# Mutating a minibinder against a heme oxygenase

The target was heme oxygenase from Roseovarius indicus.

Target sequence: MSTPSLREALRAHTDAEHQALHRHAAFDGLFRGTLDVVGYRALMIRLYGFHTPLDRAIMETLAGRPAPDSGYRYAPRAPLLAQDMQALGAPGGTPPLCPGARALVTPDTIGGVLYVLEGATMGGSQIDRAAHRLLGHDGPAGRRYWAWCRAEGKHRWPLTLRHLDHLQSTGAPLPPLLHGALGTFRLLADWLAPLDLPAPIPQARRA

Starting minibinder: MKLDDFLTEEDFEEFSKKIENVENEEDLEEVLDIFLEMMIKAMFNPEARDPLDEILDKILEVIDRLKREKK

Predicted structure:
């Protein structure tokens, strides 16, 4: 009988939070075709505000550490989201930034944080297709973040799992990793909650 | 291809056929409910990404077809 992997343990203990996040009204509306471009732009602005401080916290936490044998390399998300916001005509100035990222990301929690972020990146493949339909043009403008997710997510996931295997081999304890994973789901859900609004206007006005 | 223990290749094939048989908005809503459940259950399964993309492409084609038929 083998010890469960950290990936298996993280999945088992975060499943409910994971499912709740994916039922968020903005993603639901994106797939059902009831989200309009105004709602999509608002989602992308919120995601920029989420990832900007989180990218920084992650990169600062990793900067003082040896490169992992896993081959995993963190890629910041905020630059692509900034391009998407600009393409969508977002208002000028600095959008709101999510508080709490610095407190969440520590050397002990970061493995769980990355588990959630890279898992979400894999799900971005389907979101890219739904965003492509919403935007109605062939170029990547407004969906560069999702297109990156679609291109990279499957490749990045095995490297993330190897990183978790490395952490397990060095004795990293599960509770801080679980805190990082649950904390990432909860921080994002709380940050997106203002977007949990009814679709602004149905595509079919008569229904 | 290998799928999550919630999602067999037979399940994907049966669902593809169900999508092809969509004729109205009630059929579409049922298909979308099933798809979103599959997405949630297979979120962290890299082997499910390509099959889910294929299924989503079929659903998007159906949405476009139903919009054209509505004028």
């Amino acid at each position: 009988m083998s010890t469960p992997s950290l990936r298996e343990a993280l999945r088992a203990h975060t499943d409910a939070e994971h499912q709740a996040l994916h039922r968020h009204a903005a993603f639901d509306g994106l797939f059902r075709g009831t989200l309009d471009v105004v709602g999509y732009r608002a989602l992308m602005i919120r995601l920029y505000g989420f990832h900007t401080p989180l990218d920084r916290a992650i990169m600062e936490t990793l900067a003082g550490r040896p490169a992992p044998d896993s081959g995993y390399r963190y890629a910041p998300r905020a630059p692509l989201l900034a391009q998407d916001m600009q393409a969508l005509g977002a208002p000028g100035g600095t959008p709101p930034l999510c508080p709490g990222a610095r407190a969440l990301v520590t050397p002990d929690t970061i493995g769980g944080v990355l588990y959630v972020l890279e898992g979400a990146t894999m799900g971005g493949s389907q979101i890219d297709r739904a965003a492509h339909r919403l935007l109605g043009h062939d170029g990547p403008a407004g969906r560069r973040y999702w297109a990156w997710c679609r291109a990279e997510g499957k490749h990045r996931w095995p490297l993330t799992l190897r990183h978790l295997d490395h952490l397990q081999s060095t004795g990293a304890p599960l509770p801080p990793l679980l805190h990082g994973a649950l904390g990432t789901f909860r921080l994002l859900a709380d940050w997106l909650a203002p977007l949990d609004l009814p679709a602004p206007i149905p595509q079919a006005r008569r229904a | 291809m290998k799928l999550d223990d919630f999602l067999t290749e037979e399940d994907f094939e049966e669902f593809s056929k169900k999508i092809e048989n969509v004729e109205n908005e009630e059929d579409l809503e049922e298909v979308l409910d099933i798809f979103l459940e599959m997405m949630i259950k297979a979120m962290f399964n890299p082997e499910a990404r390509d099959p889910l993309d294929e299924i989503l492409d079929k659903i998007l084609e159906v949405i476009d077809r139903l919009k054209r038929e509505k004028k």

All structures and effects described here came from computer predictions, and none was confirmed by experiment.

## Asp5 to Lys, Ile40 to Phe and Leu56 to Thr

Together, these mutations improved predicted binding. In the binder's second helix, Phe40 kept isoleucine's contacts with target Gln19 and His22, gave up Arg23, and reached Asp15 and His18, plausibly through its broader ring. In the third helix, the smaller Thr56 left target Phe31 but stayed against Gln126 and Arg129. Lys5, in a loop, only grazed target Arg11, while binder Asp64 gained a salt bridge to target Arg133. No single mutation could be credited, and the triple mutant became the current lead.

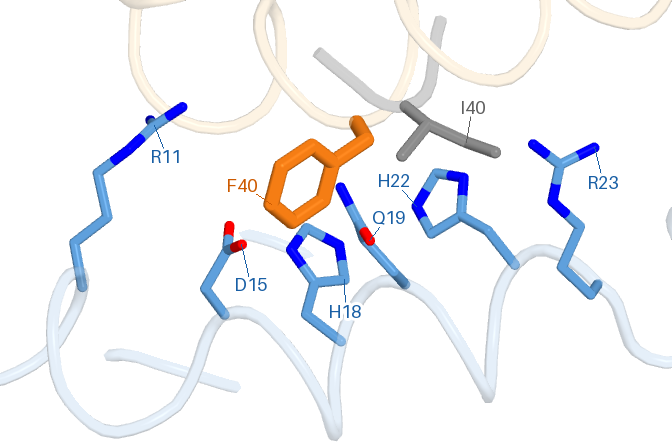
Ile40 to Phe near target His18, Gln19 and His22, with the old side chain gray, the new one orange and target residues blue. Each close-up shows one of several predicted models, with close polar atoms joined by dashes; the discussion ignores those that don't recur across predictions.

## Asp57 to Asn

This mutant was predicted to bind far more weakly. Asp57, in the binder's third helix, had formed a salt bridge with target Arg129, and without it no reliable complex emerged. Asparagine has nearly the same shape but is neutral, so the charge probably mattered.

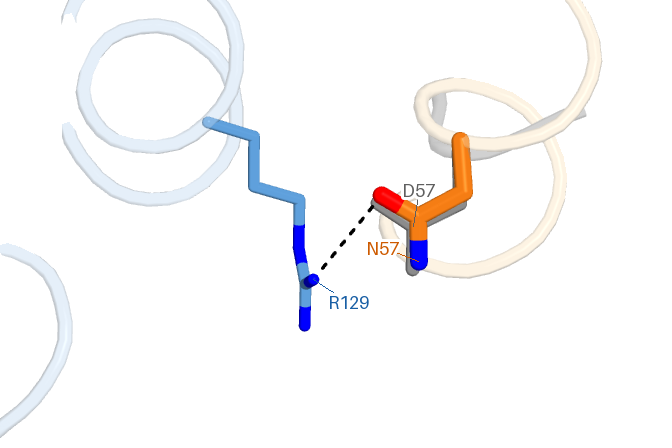
Asp57 to Asn beside target Arg129.

## Phe40 to Trp, Asp53 to Lys and Asp64 to Leu

The combination ranked much worse, and its placement on the target was uncertain. Lys53 put a positive charge where aspartate had paired with target Arg129, Leu64 removed the acidic partner of target Arg133, and Trp40 added bulk near target His18 and His22. Any of these could have contributed.

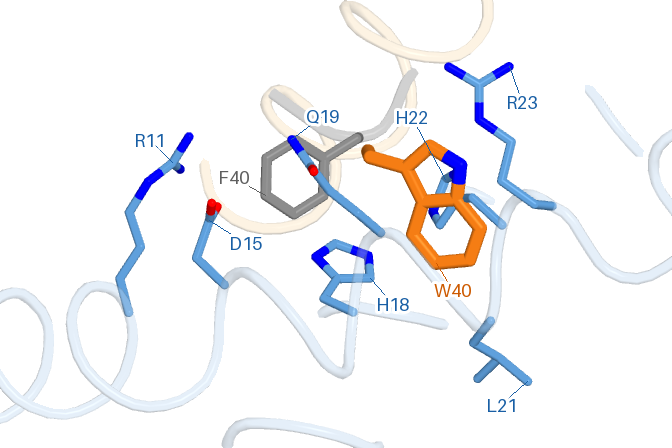
Phe40 to Trp near target His18, Gln19 and His22, with the designs superimposed.

## Asp53 to Leu

Predicted binding fell sharply, leaving no dependable binding mode. From the third helix, binder Asp53 had hydrogen-bonded to target Ser125 and Gln126 and formed a salt bridge with Arg129. Neither leucine nor the earlier lysine offers a carboxylate, which this polar site appeared to need.

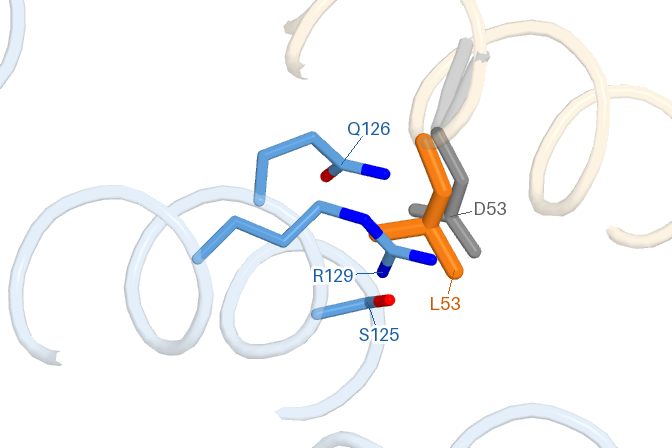
Asp53 to Leu near target Ser125, Gln126 and Arg129, with the designs superimposed.

## Lys5 to Gly

Predicted binding was essentially unchanged, so the current lead kept its lysine. That loop residue had only brushed target Arg11, and glycine made no consistent contact. The lysine side chain therefore seemed to have added little to the first mutant.

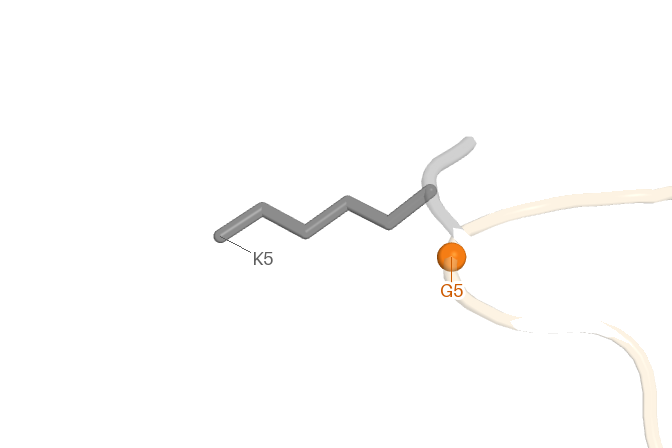
Lys5 to Gly, with no target residue close enough to be drawn.

## Lys41 to Gln

The mutant ranked about level with the current lead and was not kept. Both residues, in the binder's second helix, made only glancing contact with target Arg11. Removing a positive charge near an arginine can relieve repulsion, but this pair probably interacted too little for it to matter.

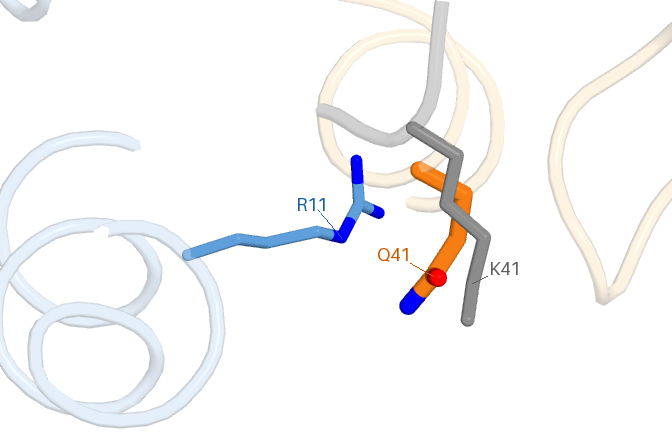
Lys41 to Gln near target Arg11.

## Asp50 to Glu, Leu52 to Ile and Leu60 to Ile

These third-helix mutations greatly reduced predicted binding, and no convincing complex formed. Binder Asp50 had paired with target Lys154, Leu52 had rested on Gln126, and Leu60 had lain against Arg129 and Arg133. Although each mutation looks conservative, glutamate lengthens an acid's reach and isoleucine branches closer to the backbone, either of which can disturb a close fit.

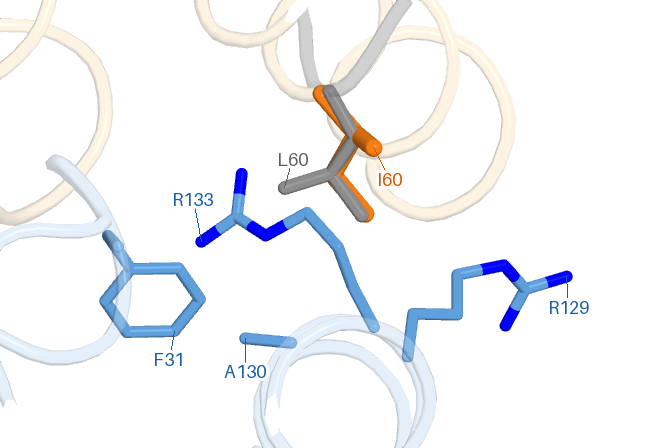
Leu60 to Ile near target Phe31, Arg129 and Arg133.

## Leu60 to Ile

On its own, this mutation left predicted binding about the same and was not carried forward. Like leucine, Ile60 lay against target Arg129 and Arg133, whose side chains have hydrocarbon stretches that suit an aliphatic neighbor. The preceding loss thus probably involved binder position 50 or 52, or the combination.

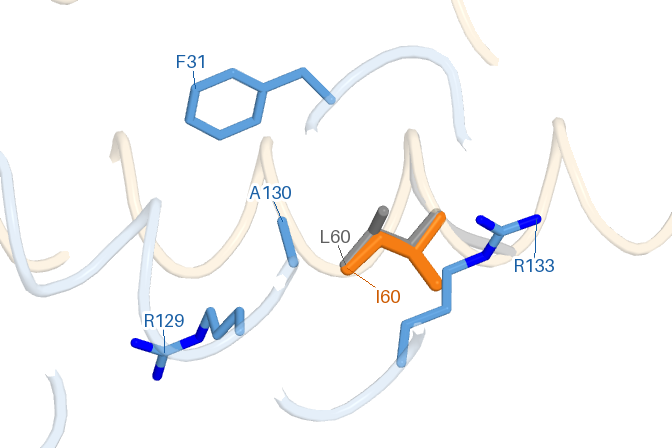
Leu60 to Ile beside target Arg129, Ala130 and Arg133.

## Leu60 to His

Histidine here was expected to reduce affinity severely, and the binder could not be placed reliably. Since leucine and isoleucine both fitted against target Arg129 and Arg133, the site seemed to prefer an aliphatic side chain to a flat, polar ring.

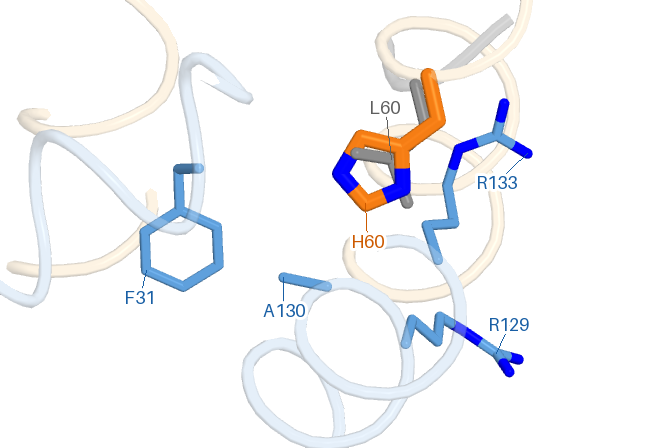
Leu60 to His near target Phe31, Arg129 and Arg133.

## Glu29 to Gly

This mutant ranked worse. Binder Glu29 had merely skimmed target Arg32 and Arg206, and glycine still skimmed Arg32, so the contacts explained little. Glycine may have destabilized the second helix, or removed a loose attraction to the arginines.

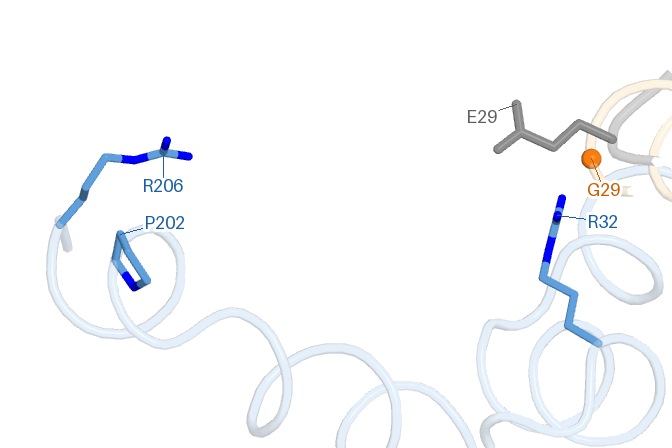
Glu29 to Gly near target Arg32, Pro202 and Arg206.

## Met39 to His

The His39 mutant was predicted to bind more tightly and became the current lead. Methionine, in the binder's second helix, had packed against target Phe31 and Gln126. Histidine kept both contacts, reached His22 and Gly123, and hydrogen-bonded to His22 and Gln126. A ring able both to pack and to hydrogen-bond apparently suited this partly polar site.

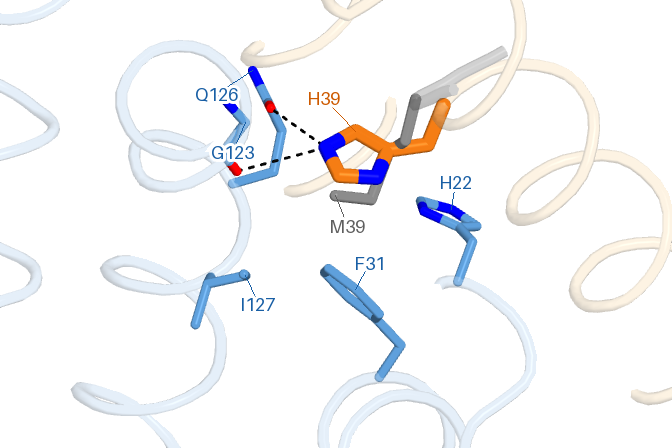
Met39 to His among target His22, Phe31, Gly123 and Gln126.

## Leu36 to Asn, Pro46 to Gln and Asp64 to Glu

Predicted binding was reduced for this mutant, which sat differently on the target. Binder Leu36 had packed against target Phe31, whereas Asn36 hydrogen-bonded to Ser125 and the Met122 backbone. Position 46 moved from target Met122 and Trp157 to Asp15, and the salt bridge from position 64 switched from Arg133 to Arg162. The new polar contacts apparently did not make up for the lost hydrophobic packing, though no mutation was isolated.

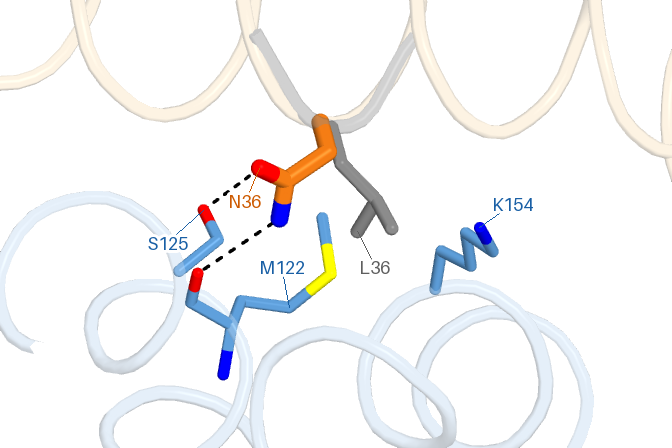
Leu36 to Asn near target Met122, Ser125 and Lys154, with the designs superimposed.

## Phe40 to Ser

Expected affinity hardly changed, and the current lead retained Phe40. Serine gave up the ring's contacts with target Asp15 and His18 but still touched His22 and hydrogen-bonded to Gln19. That bond may have offset the lost packing, or the ring may have contributed little.

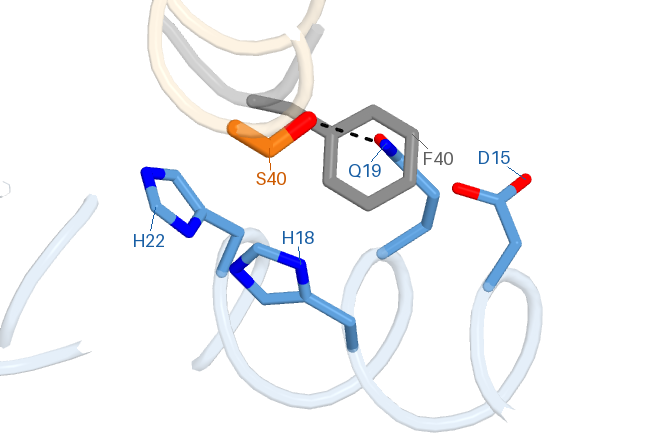
Phe40 to Ser near target His18, Gln19 and His22.

## Phe40 to Leu, Asp50 to Leu and Asp57 to Pro

This mutant ranked far worse and yielded no trustworthy complex. Binder position 40 had tolerated serine, and Asp50 by now had only slight contact with target Lys154. Pro57 was the likeliest cause, because it removed the salt bridge to target Arg129, as asparagine had, and proline disrupts helices. The two leucines were not tested separately.

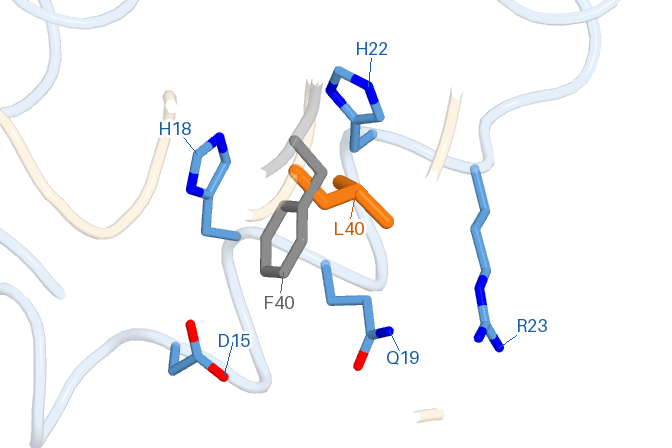
Phe40 to Leu near target His18, His22 and Arg23, with the designs superimposed.

## His39 to Gln

Glutamine was predicted to weaken binding. It still touched target His22 and hydrogen-bonded to Gln126, but lost the hydrogen bond to His22 and the packing against Phe31 and Gly123. Methionine had supplied packing and glutamine mainly polarity, which suggested that histidine's advantage lay in providing both.

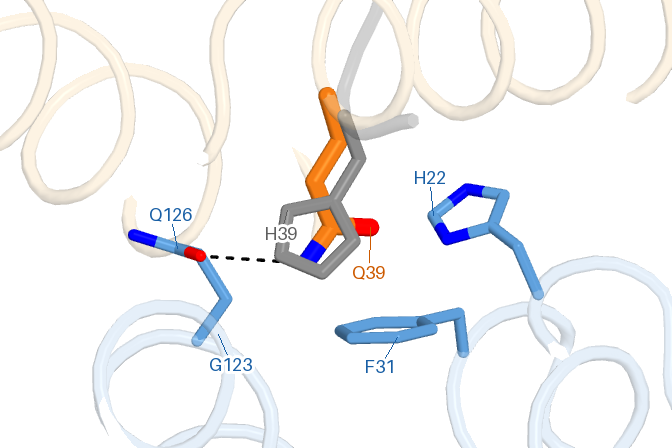
His39 to Gln near target His22, Phe31, Gly123 and Gln126.

## Arg49 to Tyr

This mutation was expected to enhance affinity greatly, and the mutant became the current lead. In the binder's third helix, Arg49 had hydrogen-bonded to target Ser125 and the Arg150 backbone. Tyr49 instead packed against Met122 and Gly123, while its backbone hydrogen-bonded to Gln126. Glycine leaves room for a ring to lie close, and tyrosine also removed a positive charge from a basic neighborhood.

The binder shifted as well. Its Leu36 gained contacts with target Arg23, Asp28 and Arg32, while His39 left target His22 and Phe40 left Gln19. The gain may therefore have reflected the whole repositioning.

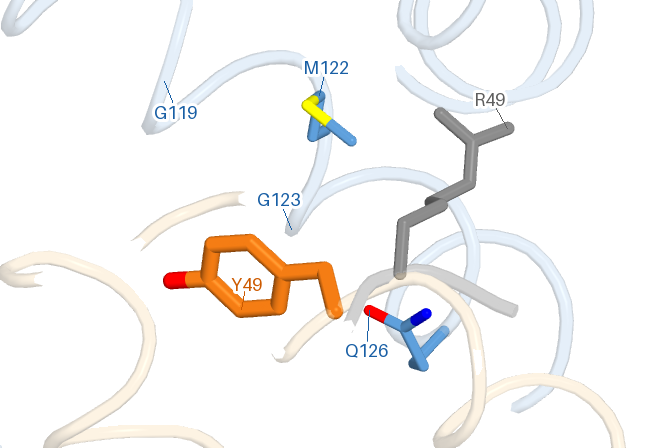
Arg49 to Tyr near target Gly119, Met122, Gly123 and Gln126, with the designs superimposed.

## The final design

The Tyr49 mutant was the best overall and ranked far above the starting binder, with a confidently predicted interface. It carried Asp5 to Lys, Met39 to His, Ile40 to Phe, Arg49 to Tyr and Leu56 to Thr.

Final sequence: MKLDKFLTEEDFEEFSKKIENVENEEDLEEVLDIFLEMHFKAMFNPEAYDPLDEITDKILEVIDRLKREKK

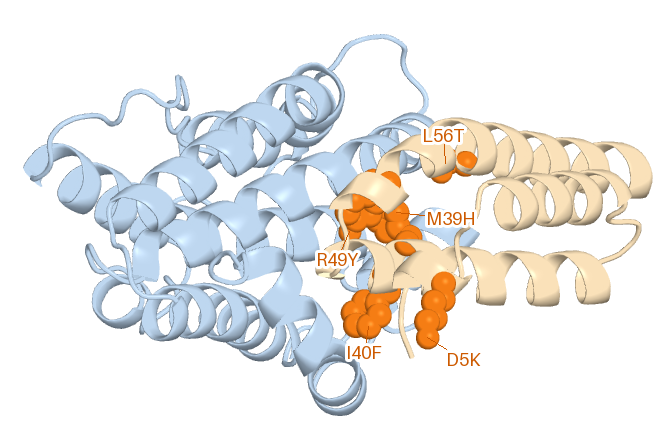
The final complex, with the target pale blue, the binder pale orange and side chains that differ from the start as orange spheres.

## What the predictions favored for this target

The predictions favored acidic residues facing the target's arginines, above all binder Asp53 and Asp57 against Arg129. In the final model, binder Asp33, Glu37 and Asp64 also paired with target Arg32, Arg23 and Arg133, respectively, though none was tested alone.

Two rings on the binder were preferred: tyrosine at 49, against target Met122 and Gly123, and histidine at 39, packing against target Phe31 and hydrogen-bonding to Gly123 and Gln126. Binder position 60 suited leucine or isoleucine, and Leu36 supplied further modelled packing. Positions 5, 40 and 41 tolerated the single mutations tried.

The predictions argued against removing the charge at binder position 53 or 57, and against histidine at 60, glutamine at 39 or glycine at 29.